Engineer: The target is a phosphotransferase from Dyella, possibly just one domain of it. The site combines an exposed strand edge, a hydrophobic helical patch and neighbouring loops. Our starting point is a 63-residue minibinder.

Target sequence: MLALPQQIEAKQLYALIPHQGPMMLLDRVEAWDGAKIVCSATSHLDEHNPLKVNGRLSYIHVIEYGAQAAAIHLAINAVDTKTPMVGHKKLAPVATAYLAVTRNFSFEEGYLDAHPDTRLMLTSEVVLVGPRIYQYRVNGTINGKTVAEGTISLVTDDIED

Starting binder: MKKITLDLLKTFKFKIDGKIFTSRTYYFKKDDKDYYLYLGYDKNKSEAYVKETDDDDKFPFYF

The predicted pose of the binder on its target:
Amino acid sequence: MLALPQQIEAKQLYALIPHQGPMMLLDRVEAWDGAKIVCSATSHLDEHNPLKVNGRLSYIHVIEYGAQAAAIHLAINAVDTKTPMVGHKKLAPVATAYLAVTRNFSFEEGYLDAHPDTRLMLTSEVVLVGPRIYQYRVNGTINGKTVAEGTISLVTDDIED
Amino acid sequence: MKKITLDLLKTFKFKIDGKIFTSRTYYFKKDDKDYYLYLGYDKNKSEAYVKETDDDDKFPFYF
Repeated sequence: MLALPQQIEAKQLYALIPHQGPMMLLDRVEAWDGAKIVCSATSHLDEHNPLKVNGRLSYIHVIEYGAQAAAIHLAINAVDTKTPMVGHKKLAPVATAYLAVTRNFSFEEGYLDAHPDTRLMLTSEVVLVGPRIYQYRVNGTINGKTVAEGTISLVTDDIED
Repeated sequence: MKKITLDLLKTFKFKIDGKIFTSRTYYFKKDDKDYYLYLGYDKNKSEAYVKETDDDDKFPFYF
């Protein structure tokens, strides 16, 4: 297994998943391997974050951040022949993972935008692999404190035009 | 630490005129009240629609 790579700017990685514009929530990949990815973001501080309700960004939205991190992890591993999961795919921007199931996902009451000058840290770790379904443990932290966490199941498909 | 459990009630993707849309409905209970959070967006747009309500209302038609 290769050593964890240096930081990767997220815009290079959004070519691998379909999110565009303000829905590109993550800034960069901090570290990854075949089982886990760590990403960081500052978009929770963006006044125009598209997930805000009445000007506030609830901790609930960690689930979308974590799901994007997991989708990037799937895409990166699909290209890395050394750690393929199931269904090797060429590097293709149309491969999409969508959130199908949550298990024991919980969040604290509060808002991401209430933490100025911070980075939101996302860890998504593979727990279970199936033939087009992946279960990830997701954890979101600010200043080292977990604000939301749980398990999500992503279904991958090859969405054609 | 006060934790609120989030459940995903509905999720689906669908295609209209070649565009892919995602729709999700989340549910949680807080202080003995039910809350619903609706999230919709298409995969090629920079926008999302988010609404939080204490009522299981009809999902807004914007995706």

Analyst: None of these binders has been made or tested, so structures and binding effects alike are predictions. Each mutant is compared with the current lead, initially the starting binder.

Engineer: Binder Ala48 rests against target Pro50. Is p.Ala48Val bad news for binding?

Analyst: No, it's predicted to be good news, and this becomes the current lead. Val48 reaches target Met23, probably because the larger hydrophobic group fills more space. Nearby, binder Asn44 and Lys45 gain hydrogen bonds to target Gln20 and His19, respectively.

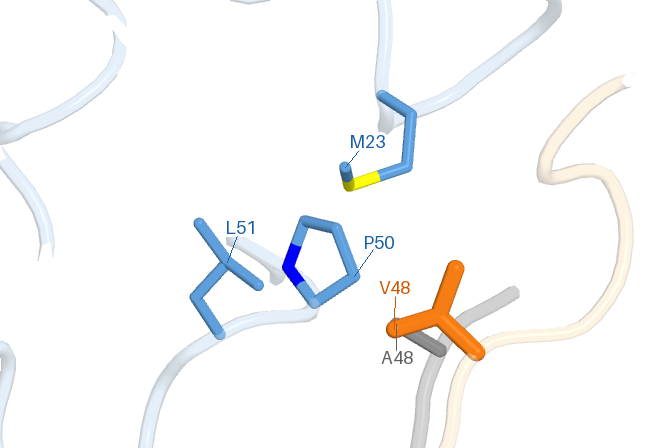
The p.Ala48Val substitution near target Met23, Pro50 and Leu51, with the old side chain gray, the new one orange and target residues blue. Dashes in these pictures mark polar contacts in a single prediction; some don't hold up in repeat predictions, and the text doesn't count them.

Engineer: Binder Asp7 grazes target Thr102, Tyr26 contacts Ile63, and Leu37 contacts Ile60. What is the expected affinity change for p.Asp7Phe, p.Tyr26Phe and p.Leu37Met together?

Analyst: A large predicted decrease. No reliable bound arrangement emerges, so there are no contacts to explain it or single out a substitution.

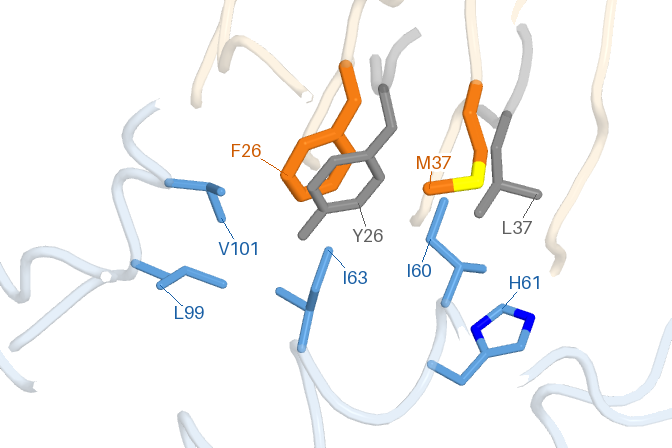
The p.Leu37Met and p.Tyr26Phe substitutions near target Ile60, His61 and Ile63.

Engineer: Binder Thr11 brushes target Leu99, while Phe12 has no lasting partner. Before I order p.Thr11Lys with p.Phe12Arg, do they hurt binding?

Analyst: Yes, predicted binding suffers. Neither new side chain engages firmly, and the hydrogen bonds from binder Leu8 to target Thr102 and from Asn44 to Gln20 disappear. The effect may be indirect, through the binder's fold.

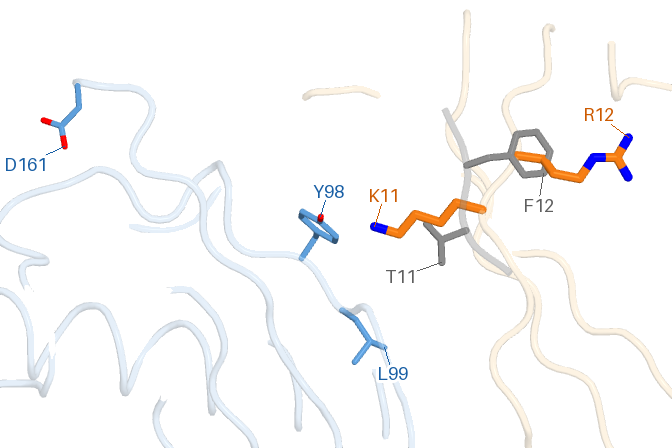
The p.Thr11Lys and p.Phe12Arg substitutions near target Tyr98, Leu99 and Asp161.

Engineer: Binder Met1 now has no stable contact. Leu6 lies against target Ile60, Ile63, Phe105 and Phe107, pairing backbones with Phe105. Do p.Met1Ser and p.Leu6Val impair binding?

Analyst: No, they improve predicted binding, and both join the current lead. Ser1 hydrogen-bonds to target Glu108, while Val6 keeps Ile60, Phe107 and the backbone pairing. Valine suits strands, which may help, but either substitution could be responsible.

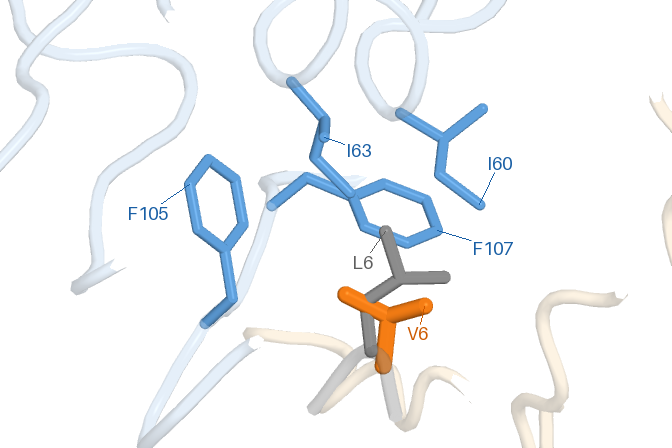
The p.Leu6Val substitution among target Ile60, Ile63, Phe105 and Phe107.

Engineer: Binder Arg24 forms a salt bridge with target Glu64 and touches Leu99. Leu37 now meets His61, and Ser46 skims Gln20. Would p.Arg24Lys, p.Leu37Phe and p.Ser46His disrupt binding?

Analyst: Yes, modelled binding is badly disrupted. Lys24 keeps both partners, Phe37 touches target Ile60 and His61, and His46 finds no steady partner. The binder loop loses its hydrogen bonds to target His19 and Gln20, which may contribute.

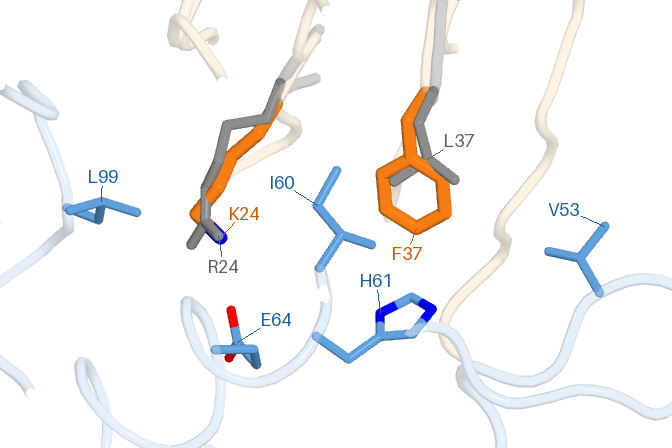
The p.Leu37Phe and p.Arg24Lys substitutions near target Ile60, His61, Glu64 and Leu99.

Engineer: Binder Thr5 grazes target Phe105 and Ser106. Asn44 contacts Pro18 and Gln20, with a backbone hydrogen bond to the latter. Is binding preserved, improved or reduced following p.Thr5Lys and p.Asn44Met?

Analyst: Preserved, in the prediction, so the current lead stays. Lys5 remains peripheral. Met44 keeps both neighbours without the hydrogen bond, suggesting that bond is dispensable while the packing holds.

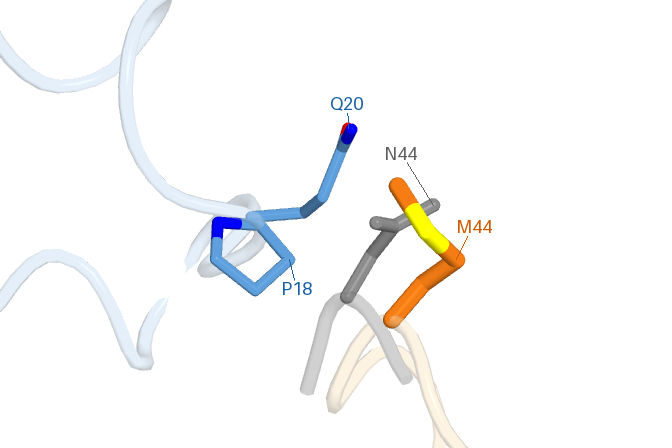
The p.Asn44Met substitution beside target Pro18 and Gln20.

Engineer: With binder Arg24 still on target Glu64 and Leu99, and Asn44 on Pro18 and Gln20, is p.Arg24Lys plus p.Asn44Asp bad news?

Analyst: Yes, it's predicted to be bad news. Lys24 again keeps its partners, but Asp44 disengages, and binder Lys45 loses target His19 and Met23. A carboxylate is costly to shield from water, which could loosen the loop, though Lys24 may share the blame.

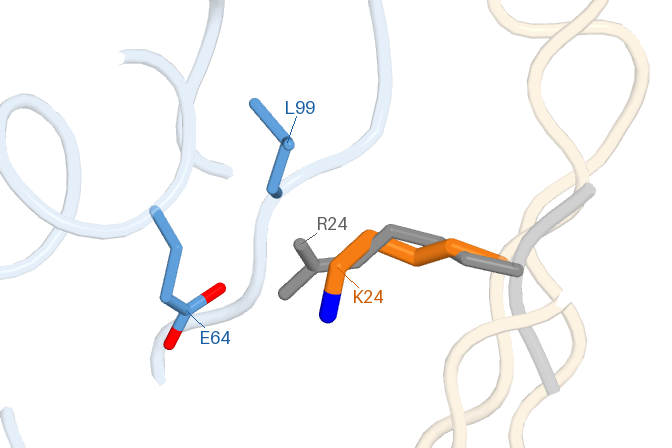
The p.Arg24Lys substitution beside target Glu64 and Leu99.

Engineer: Binder Lys30 lies against target Glu109. What affinity change is expected for p.Lys30Thr?

Analyst: A large predicted decrease, with no trustworthy complex. This lone substitution suggests that a long, positive side chain matters beside that glutamate, even though the current lead has no salt bridge there.

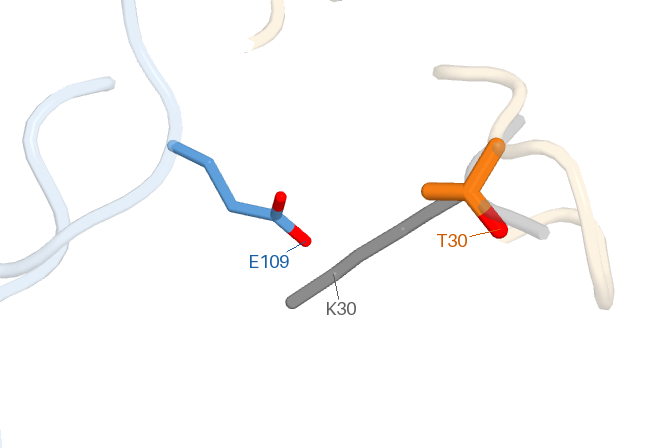
The p.Lys30Thr substitution near target Glu109.

Engineer: Binder Leu37 touches target His61, and Val50 covers Leu51 and Val53. Before p.Leu37Arg and p.Val50Ile go on the order sheet, do they hurt binding?

Analyst: Yes, computed binding suffers. Arg37 touches target Val53 and hydrogen-bonds to His61, while Ile50 keeps valine's partners. The bonds to target His19 and Gln20 vanish, so crowding may shift the binder.

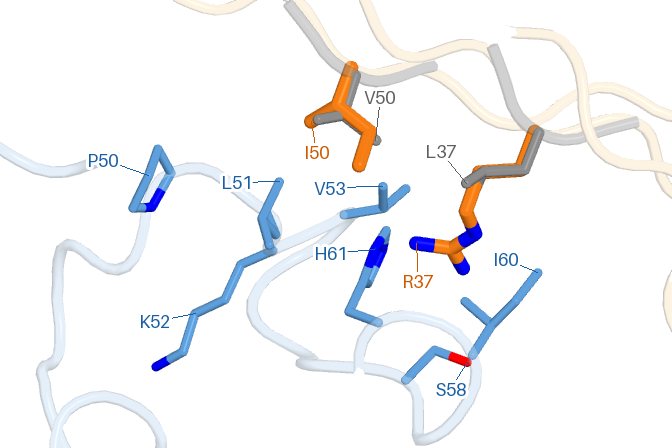
The p.Val50Ile and p.Leu37Arg substitutions near target Leu51, Val53 and His61.

Engineer: Binder Glu52 only brushes target Val53. Does p.Glu52Lys impair binding?

Analyst: Yes, predicted binding is severely impaired. Lys52 has no stable partner, and binder Lys45 loses target His19, Met23 and Glu64. Local contacts don't explain this; the charge reversal may disturb an already lysine-rich binder.

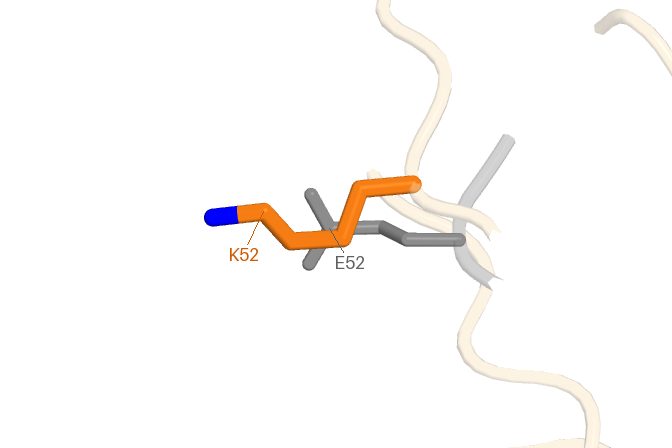
The p.Glu52Lys substitution, with the old binder laid onto the new pose and no target residue close enough to draw.

Engineer: Binder Ile4 pairs backbones with target Phe107 and touches it and Glu109. Asp7 grazes Thr102. Leu8 spans Leu99 through Thr102, hydrogen-bonding to the last through its backbone. Would p.Ile4Ala, p.Asp7Leu and p.Leu8Gln disrupt binding?

Analyst: Yes, predicted binding weakens. Ala4 keeps target Phe107 but loses Glu109, and neither Leu7 nor Gln8 holds a contact. Lost hydrophobic coverage along the strand is a plausible cause.

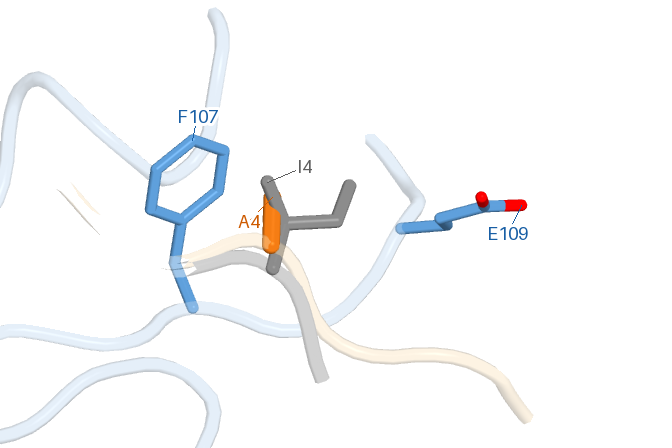
The p.Ile4Ala substitution beside target Phe107 and Glu109.

Engineer: Binder Phe28 sits on target Ile60 and Phe107, and Val48 on Met23. Is binding preserved, improved or reduced following p.Phe28Leu and p.Val48Ala?

Analyst: Greatly reduced, by prediction, with no convincing bound arrangement. Ala48 undoes an earlier gain, but the starting binder docks with it, so losing the ring at 28 probably contributes too.

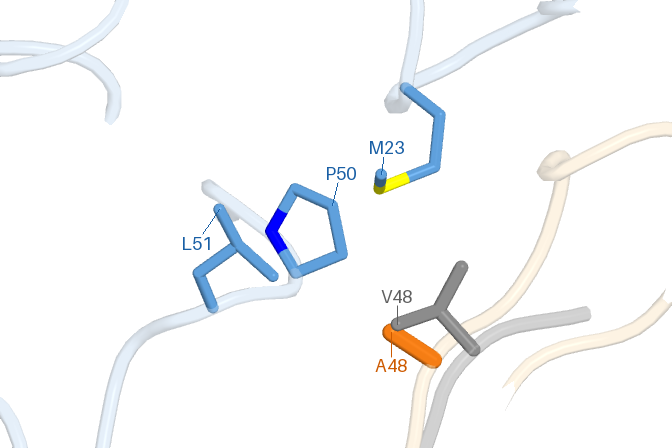
The p.Val48Ala substitution near target Met23, Pro50 and Leu51.

Engineer: Binder Ile4 meets target Phe107 and Glu109, Phe28 meets Ile60 and Phe107, and Val50 meets Leu51 and Val53. Are p.Ile4Tyr, p.Phe28Tyr and p.Val50Thr bad news?

Analyst: No, the prediction is good news, and all three enter the current lead. Tyr4 adds packing against target Glu108 and a hydrogen bond to Glu109. Tyr28 keeps both partners. Thr50 retains Leu51 and hydrogen-bonds to the target Lys52 backbone. Binder Lys30 also regains its salt bridge with Glu109. Adding polar bonds while keeping most packing probably helps, though the credit can't be divided.

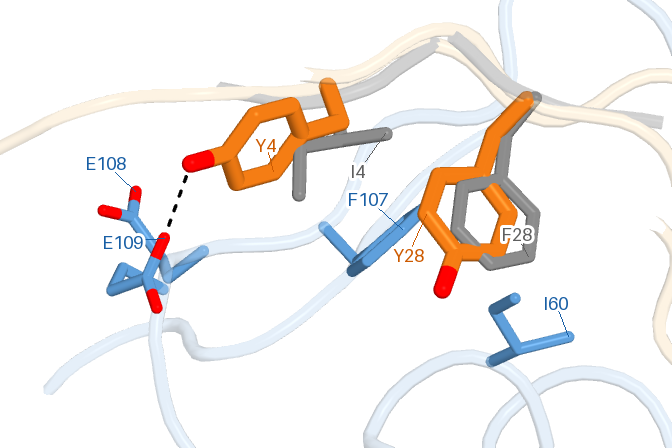
The p.Ile4Tyr and p.Phe28Tyr substitutions near target Ile60, Phe107, Glu108 and Glu109.

Engineer: Binder Lys3 touches target Glu108 and forms a salt bridge with Glu149. Tyr26 covers Ile60 and Ile63. What is the expected affinity change for p.Lys3His with p.Tyr26His?

Analyst: A large predicted decrease. His3 loses the salt bridge, and His26 loses target Ile60. Histidine is usually uncharged and offers less hydrophobic surface than tyrosine, so both may cost something.

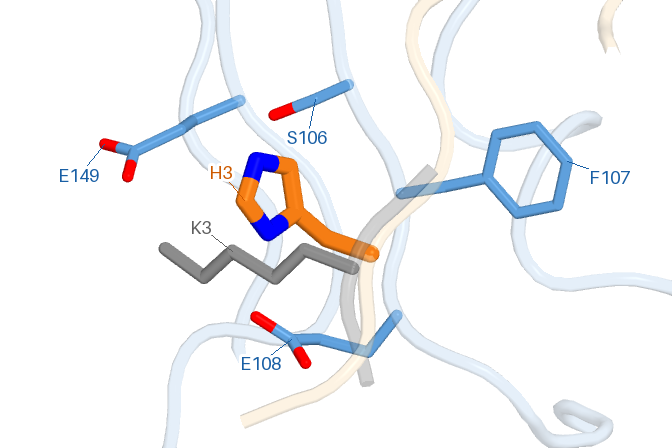
The p.Lys3His substitution near target Glu108 and Glu149.

Engineer: Binder Leu39 rests on target Leu51. Before I order p.Leu39Ile, does it hurt binding?

Analyst: No, it's predicted to be essentially neutral, and the current lead keeps leucine. Ile39 retains target Leu51 and adds His61, so either hydrophobic shape seems to fit.

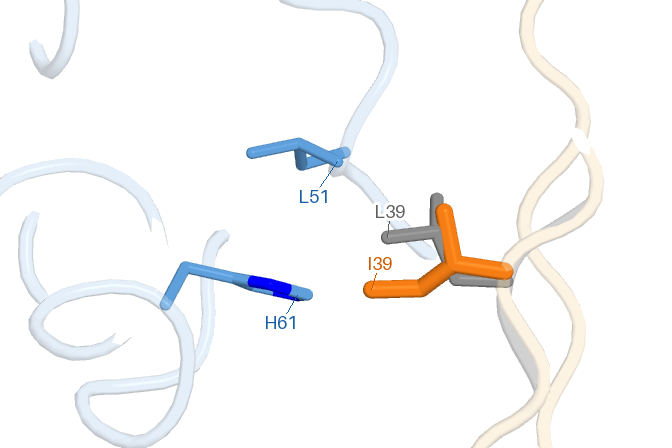
The p.Leu39Ile substitution beside target Leu51 and His61.

Engineer: Binder Tyr4 engages target Phe107 through Glu109, Leu8 contacts Leu99, Val101 and Thr102, and Leu39 meets Leu51. Do p.Tyr4Phe, p.Leu8Ala and p.Leu39Thr impair binding?

Analyst: Yes, predicted binding is severely impaired, and no dependable complex forms. Removing a hydroxyl and shrinking two hydrophobic side chains may weaken several anchors at once.

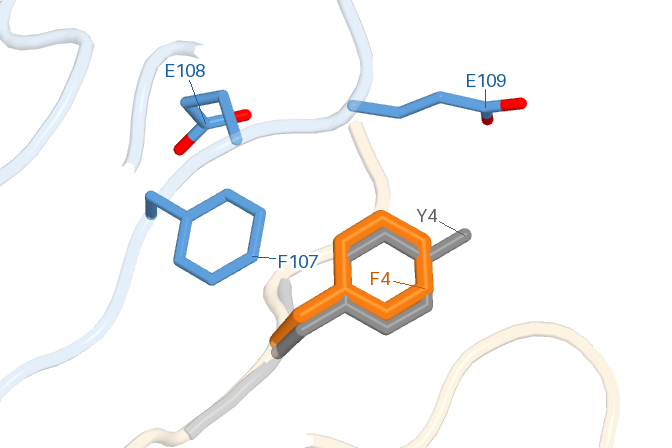
The p.Tyr4Phe substitution beside target Phe107, Glu108 and Glu109.

Engineer: Which design comes out best?

Analyst: The one carrying p.Met1Ser, p.Ile4Tyr, p.Leu6Val, p.Phe28Tyr, p.Ala48Val and p.Val50Thr. Its predicted binding is far better than the starting binder's, and its interface is modelled with confidence.

Final binder: SKKYTVDLLKTFKFKIDGKIFTSRTYYYKKDDKDYYLYLGYDKNKSEVYTKETDDDDKFPFYF

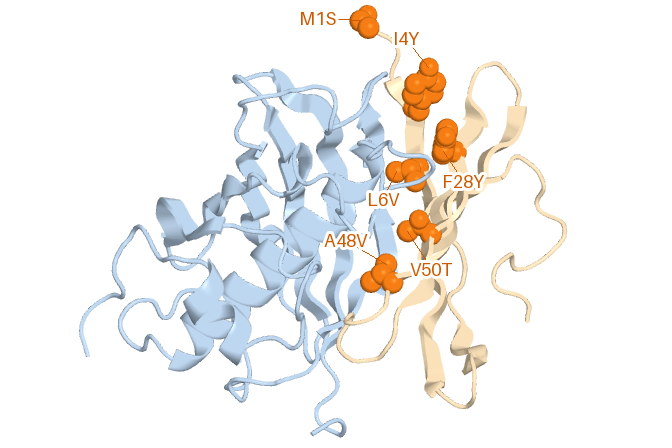
The whole final complex, with the target pale blue, the binder pale orange and side chains that differ from the start as orange spheres.

Engineer: So what does this target want?

Analyst: The predictions favor a binder strand paired with target Phe105, Phe107 and Glu109, carrying tyrosine at 4, valine at 6 and leucine at 8. They favor aromatic rings at binder 26 and 28 over target Ile60, Ile63 and Phe107, and positive side chains at 3, 24 and 30, facing target Glu149, Glu64 and Glu109, respectively. Leu37 and leucine or isoleucine at 39 supply further packing.

Against the target's loops, they favor binder Val48 on Met23, Thr50 by the Lys52 backbone, and a snug loop at 44 and 45 beside His19 and Gln20. They disfavor threonine at binder 30, lysine at 52 and, less certainly because those substitutions come in groups, aspartate at 44 or smaller or more polar replacements for Leu8 and Tyr26.